# Reading a nanobody's interface with ribulose-phosphate 3-epimerase

Our target is a ribulose-phosphate 3-epimerase from the Bacteroidota/Chlorobiota group: MNKPKIAPSLLAADFGNLQRDVELVNRSEADWHHIDIMDGVFVPNISFGMPVLKAIASHATKPLDVHLMIVDPDRYIDTFADLGAAVLTVHYEACTHLHRTLQAIKNAGMQTGVALNPHTPVSLLSEIIEDTDLVCLMSVNPGFGGQSFIENTYQKIKELKELIQLRNTETLIEIDGGVNADNAKMLVDTGANVLVAGSFVFNSSDPEETIRLLKQKVS

Our starting binder is a nanobody of 124 residues: QVQLVESGGGMVQPGGSLRLSCAASGFTVNDLYMSWVRRAPGKGPEWVSTIRRYRGYTSYADSVKGRFTISRDNAKNTLYLQMNSLKPEDTALYYCTAAKRLFNPYDVEEFDYWGQGTQVTVSS

In silico complex, binder last:
Amino acid sequence: MNKPKIAPSLLAADFGNLQRDVELVNRSEADWHHIDIMDGVFVPNISFGMPVLKAIASHATKPLDVHLMIVDPDRYIDTFADLGAAVLTVHYEACTHLHRTLQAIKNAGMQTGVALNPHTPVSLLSEIIEDTDLVCLMSVNPGFGGQSFIENTYQKIKELKELIQLRNTETLIEIDGGVNADNAKMLVDTGANVLVAGSFVFNSSDPEETIRLLKQKVS
Amino acid sequence: QVQLVESGGGMVQPGGSLRLSCAASGFTVNDLYMSWVRRAPGKGPEWVSTIRRYRGYTSYADSVKGRFTISRDNAKNTLYLQMNSLKPEDTALYYCTAAKRLFNPYDVEEFDYWGQGTQVTVSS
Repeated sequence: MNKPKIAPSLLAADFGNLQRDVELVNRSEADWHHIDIMDGVFVPNISFGMPVLKAIASHATKPLDVHLMIVDPDRYIDTFADLGAAVLTVHYEACTHLHRTLQAIKNAGMQTGVALNPHTPVSLLSEIIEDTDLVCLMSVNPGFGGQSFIENTYQKIKELKELIQLRNTETLIEIDGGVNADNAKMLVDTGANVLVAGSFVFNSSDPEETIRLLKQKVS
Repeated sequence: QVQLVESGGGMVQPGGSLRLSCAASGFTVNDLYMSWVRRAPGKGPEWVSTIRRYRGYTSYADSVKGRFTISRDNAKNTLYLQMNSLKPEDTALYYCTAAKRLFNPYDVEEFDYWGQGTQVTVSS
């Protein structure tokens, strides 16, 4: 039985005080550090790369949940394994040979993740769900913070939960984008296992308390 | 069908060494996340070390880094824990564990299979 997990997105952290914010998540009730890698090609923004992740990893005491919003992610699978990623999530839309990509991630010793942009239907996962440890449903368009939650995400969660049950896998459902206190409970009740929260946490007056209250609300 | 059988525990003086073994059957040790978890008297389970499937990346709890080494022998289907510079606080029942999925080794509910444990006692 999987208890809901909270994964604060360090993309919304204060990059001038990154160690402080990593250590804040460490002592909080959060479960994972969520890491958003953007290349400026798959999405119209560049976030951060391997040197910054190495610094995060040197201070993090909780698992690294790495989300690659990049083209041709196969190039970096071993690199992210060496940097300590617990799960490596690639976008369905970035992988011409997704089955081969997931095998490479698995063989590098990481959990396998697949992210879907808002427009990509859950049914496309039917042939690879048994190779997938985590599915990340984007509830905003990737590449920008501060976007409003896309309500169709609830229907996608229902469809994904049905697929997981039909194929009898233990795949986790992760939601990334626009998560806050108002939608967190319904997301979990609908079937989400992992909630990624960025600005809701880090722009609050007390991020550690915000994480605690969010965890309490979904428990 | 899955079995994990630990051995190699015993009594040792502070500063001494022990090597624990875990014979696995019903699966190949290379295919799962293999870990050691310990339970000290009066305490809950504490993760000690993990070796990841396939590529074999290792990780350790801060309390044992530099003193303990996890390894496996795929030909013998056996997991090992070499424990050096042992301290009285290392006294515990040591469990061999395995997981199909392991996002967080500190969450003991993620371990699917557990051995019976082997006792390690460090005392003068």

The site spans helix residues D78, A81 and K106 to A108 of the target, its loop at G109 and M110, strand residues V87, Q111 and L172, and nearby loops bearing W32, D133 and E170. The nanobody meets it with Y33 from CDR1, a stretch of CDR2 from R52 to Y57, and R101 to N104 from CDR3. Numbering runs sequentially along each chain and follows no antibody scheme.

Every structure and outcome here is a computed estimate, and nothing has been measured. In each round we compare a variant with the best design so far, the incumbent.

## The CDR2 tyrosines

Round 1 brings Y54G+Y57K, and the result is a better predicted binder. The binder's Y54 lay against target K106 and N107, whereas glycine only grazes N107. Its Y57 rested on target A81 and D82 and hydrogen-bonded to D82, whereas lysine bonds to the backbone of D82.

So the design improves while giving up packing. Perhaps lysine suits this acidic neighbourhood, or glycine lets the loop turn more easily, but we cannot separate the two. Both edits go forward.

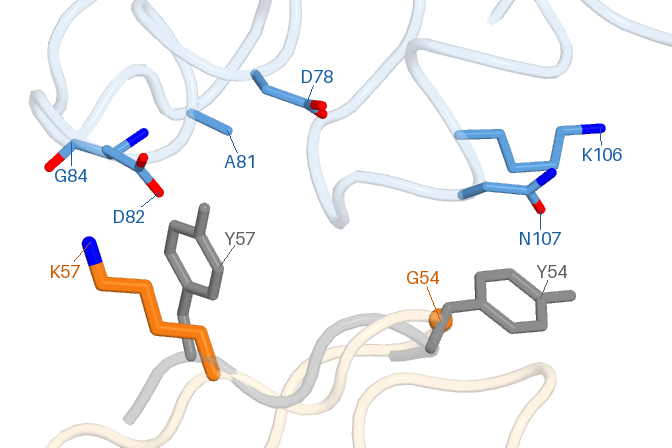
Y54G+Y57K beside target A81, D82, K106 and N107, with old side chains in gray, new ones in orange and target residues in blue. In every panel, a dashed line is a polar contact in that particular model; a bond that most other predictions lack is treated as absent in the text.

## Around target G109 to Q111

In round 2, Y33L+L102H gives a far poorer predicted binder. In the incumbent, Y33 lies against target G109 and Q111 and hydrogen-bonds to both, while the backbone of binder L102 also bonds to Q111. Leucine has neither the ring nor the hydroxyl of tyrosine, which may be the trouble. The variant cannot be placed reliably, though, so we have no new contacts to inspect.

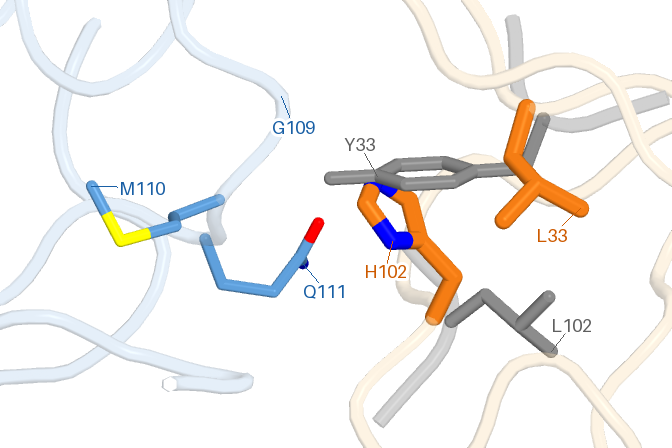
Y33L+L102H next to target G109, M110 and Q111.

Round 3 tries R53G+F103L, a much poorer predicted binder. The binder's R53 normally leans on target K106, bonds to the M110 backbone and forms a salt bridge with D133. Its F103 sits in a largely hydrophobic patch made of target W32, V87, Q111 and L172. Glycine removes the first side chain, leucine shrinks the second, and no dependable pose remains. Either loss could be responsible.

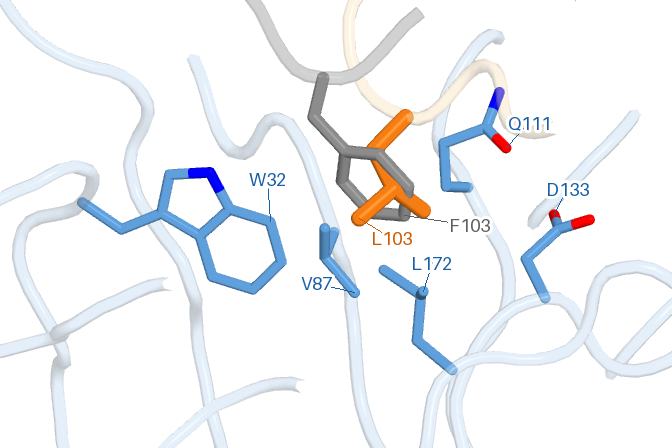
F103L among target W32, V87, Q111, D133 and L172.

## The CDR2 arginines

With R53Q+R55L in round 4, we get a far poorer predicted binder. The incumbent's R55 forms salt bridges with target D78 and D82, rests on A108 and shares a backbone-to-backbone hydrogen bond with N107. These edits remove positive charge opposite both that acidic pair and target D133, which plausibly explains why the variant finds no convincing position.

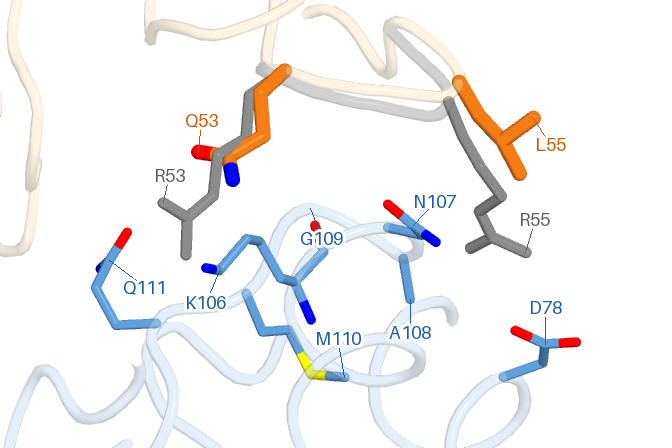
R53Q+R55L laid onto the earlier design's pose, near target D78 and K106 to Q111.

Round 5 puts aromatics at the same positions, R53Y+R55F, and this too is a much poorer predicted binder. Rings offer surface for packing, but they cannot replace the arginines' salt bridges, and the pose is again uncertain. Bulk alone seems insufficient for this pair.

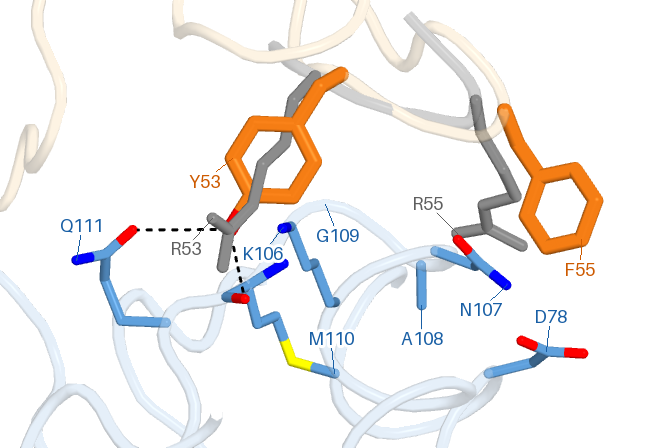
R53Y+R55F facing target D78 and K106 to Q111.

## The acidic flanks at target D82 and E170

Next, in round 6, K57Y+R101K makes a poorer predicted binder. The restored binder Y57 packs against target D82 but lacks lysine's backbone hydrogen bond. The binder's R101 lay along target D133, E170 and L172, with a salt bridge to E170. K101 keeps a hydrogen bond to the E170 backbone, but moves its salt bridge to D133 and lies against Q111 and D133.

Arginine's reach may fit better here, although the charge lost at binder position 57 could also count.

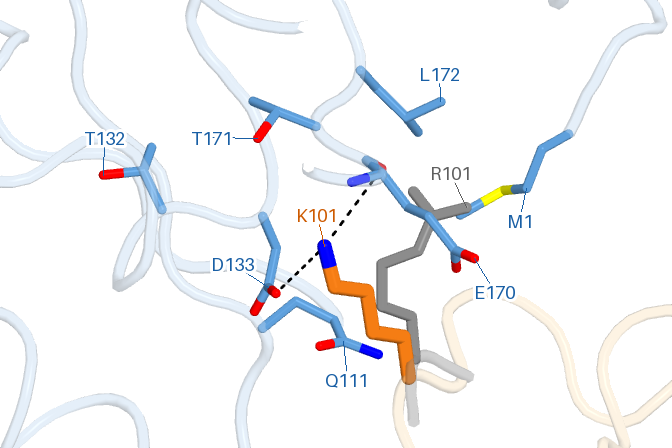
R101K with target Q111, D133, E170 and L172.

## The target's G109 loop and hydrophobic patch

Round 7, Y33V+R52M, yields a far poorer predicted binder. The binder's V33 only brushes target Q111, without tyrosine's hydrogen bonds. Its M52 still touches target G109 but loses arginine's bond to the A85 backbone.

The losses spread: binder R53 and K57 give up their bonds to the target backbone, and R55 its bridge to D82. Although binder F103 gains contact with target L134, the pattern suggests that Y33, R52 or both help seat CDR2.

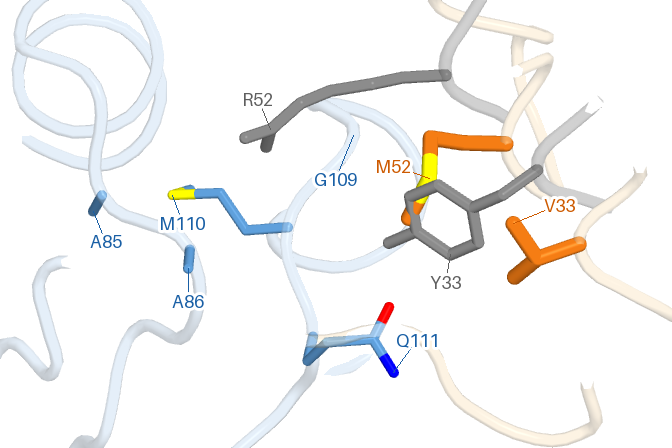
Y33V+R52M near target A85, G109 and Q111.

Y33V+F103N follows in round 8 and is a much poorer predicted binder. Both rings that met target Q111 are gone, and there is no trustworthy pose. A small, polar asparagine is probably ill suited to target W32, V87 and L172, but Y33V may contribute as well.

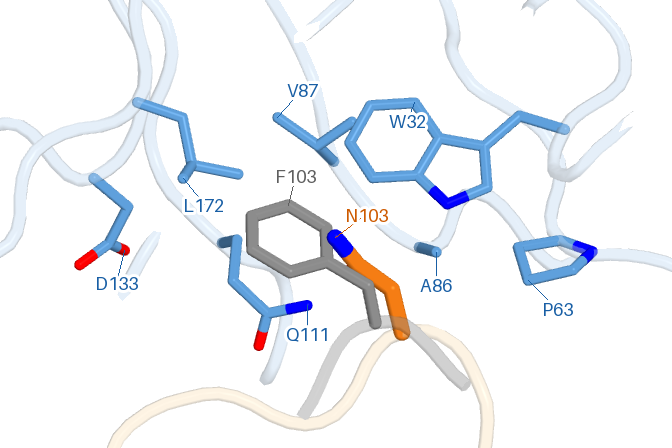
F103N laid onto the earlier design's pose, among target W32, V87, Q111 and L172.

## The target's helices at D78 and N107

A far poorer predicted binder comes out of round 9, with R55Y+L102V. Tyrosine cannot supply the charge that binder R55 presented to target D78 and D82. Valine branches close to the backbone and might disturb the bond from binder position 102 to target Q111. With the placement unresolved, both explanations remain guesses.

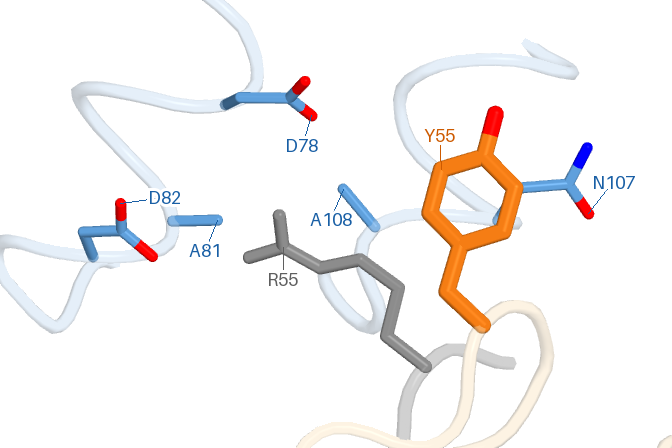
R55Y beside target D78, D82, N107 and A108.

Round 10 combines G54D+R55L, and again we have a much poorer predicted binder. The incumbent's G54 hardly meets target N107, so little direct contact is at stake there. But the pair adds a negative charge and removes a positive one near target D78 and D82. Repulsion is a reasonable suspicion, with no reliable pose to confirm it.

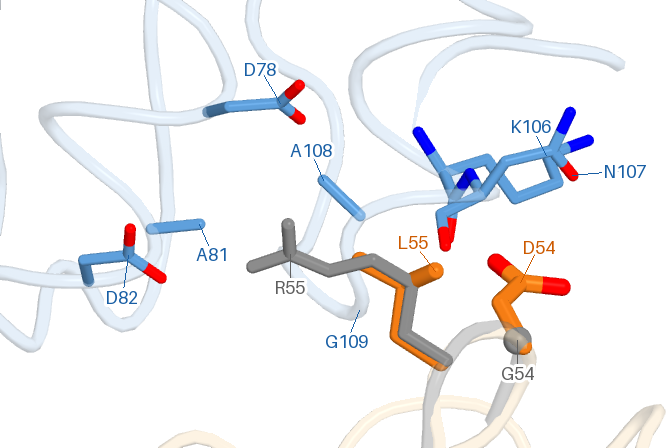
G54D+R55L laid onto the earlier design's pose, near target D78, D82, K106 and N107.

## CDR3 away from the contact surface

In round 11, V108L+F111Y produces a better predicted binder. Neither binder position keeps a steady contact with the target, before or after, so contacts do not explain the gain. An effect on the shape of CDR3 is possible. Both edits join Y54G+Y57K in the incumbent.

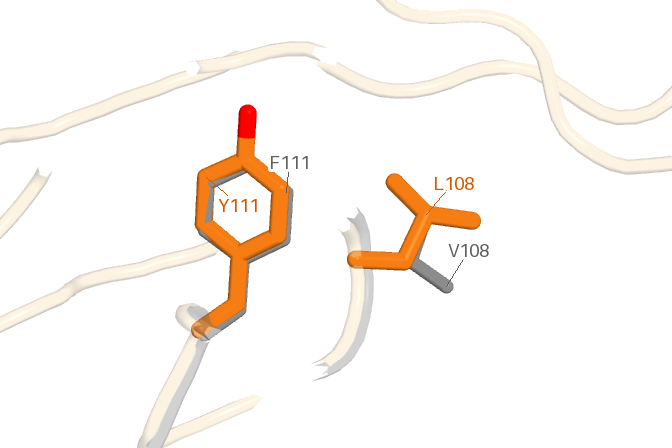
V108L+F111Y on the binder, with no target residue close enough to draw.

## Charged and polar contacts around the site

Round 12 tests R55N+D107Y, which is a poorer predicted binder. The binder's N55 keeps the backbone bond to target N107 and the packing against A108, and adds a bond to the A108 backbone, but loses the bridges to D78 and D82. Meanwhile, binder position 107 trades a salt bridge with target K5 for a hydrogen bond to D31.

Binder R101 gains a bond to the target's E170 backbone, but the lost charge pairing, at either edited position, may outweigh these additions.

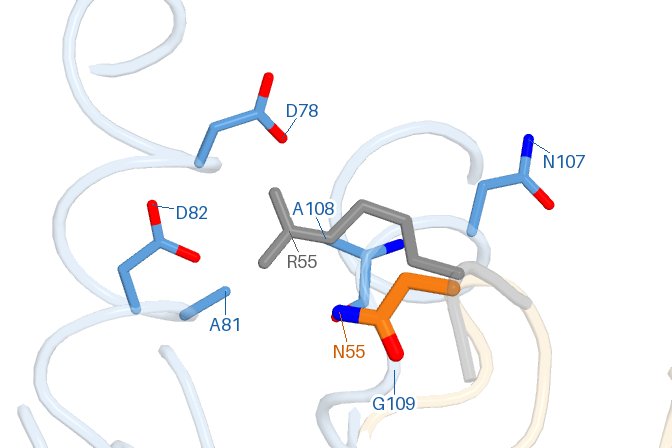
R55N alongside target D78, D82, N107 and A108.

Round 13 tests R55K+K57H, and we get a better predicted binder. The binder's K55 keeps the contacts with target N107 and A108, yet also lacks arginine's salt bridges. Its H57 just skims target A81, giving up the bonds to the A81 and D82 backbones.

These losses do not explain an improvement, but they tell us the bridges are dispensable in this setting. Lysine, unlike the other replacements at binder position 55, stays positive, so a looser attraction to the acids may suffice. Both edits are carried forward.

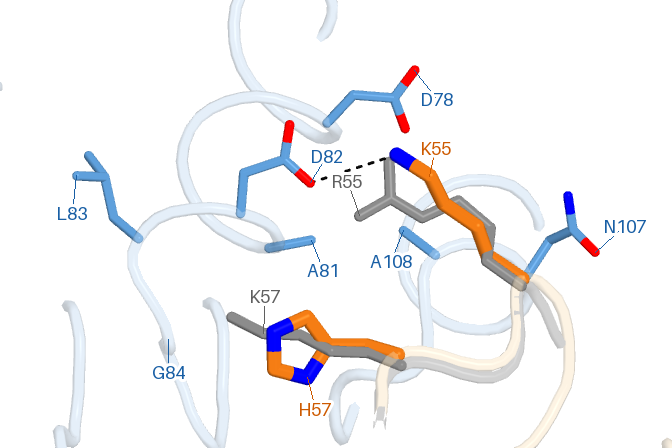
R55K+K57H near target D78, A81, D82, N107 and A108.

For round 14 the edits are R53S+H57V, giving a poorer predicted binder. The binder's R53 sat close to the like charge of target K106, but also reached M110 and D133. Serine makes only glancing contact with target K106, N107 and G109. Binder position 57 stays marginal, now brushing target A108.

Binder Y33 and R52 gain bonds to the target backbone, while binder D112 approaches the like-charged target E170. Losing arginine's contacts is the likeliest cost, though the pair does not isolate it.

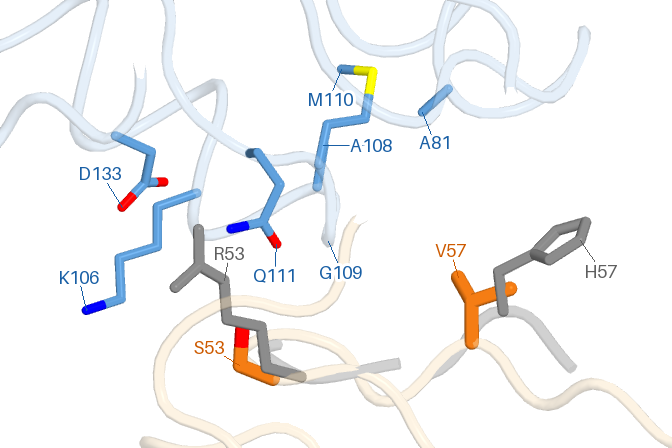
R53S+H57V with target A81, K106, A108, M110 and D133.

Round 15 introduces Y33D+G54S, a far poorer predicted binder. Aspartate puts a short, charged side chain where a ring covered target G109 and Q111, and serine may restrict the binder's turn beside target N107. The complex is too uncertain to read, but the result matches every other variant lacking Y33.

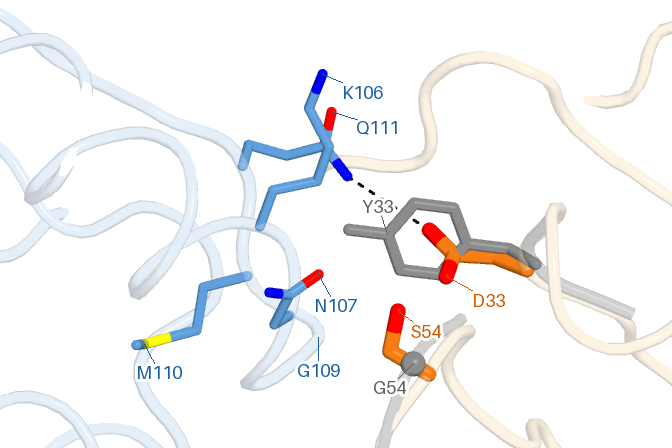
Y33D+G54S beside target K106, N107, G109 and Q111.

## The whole interface

The best design is the incumbent from round 13, carrying Y54G+R55K+Y57H+V108L+F111Y relative to the start. It is a far better predicted binder than the starting nanobody, with a confidently modelled interface.

Here is its sequence: QVQLVESGGGMVQPGGSLRLSCAASGFTVNDLYMSWVRRAPGKGPEWVSTIRRGKGHTSYADSVKGRFTISRDNAKNTLYLQMNSLKPEDTALYYCTAAKRLFNPYDLEEYDYWGQGTQVTVSS

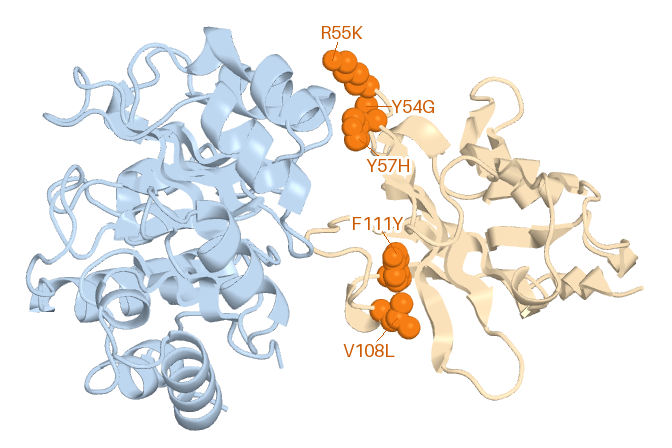
The final complex, with the target in pale blue, the binder in pale orange and side chains that differ from the start as orange spheres.

So what does this target want? The predictions favor a tyrosine at binder position 33, packing and hydrogen-bonding at target G109 and Q111, and a phenylalanine at 103 against target W32, V87 and L172. They favor arginines at binder positions 52, 53 and 101, reaching the target's A85 backbone, D133 and E170 respectively. Binder L102 adds a backbone bond to target Q111, and binder N104 rests on target P63.

At binder position 55 they favor a positive side chain, with lysine sufficient. The preferred design has glycine at 54 and histidine at 57, where extensive contact seems unnecessary, and L108 and Y111 away from the target.

They argue against shrinking the binder's Y33 or F103 and against stripping positive charge from its positions 52, 53 and 55. Because the edits all come in pairs, each single-position preference remains an inference, best supported where several different pairs point the same way.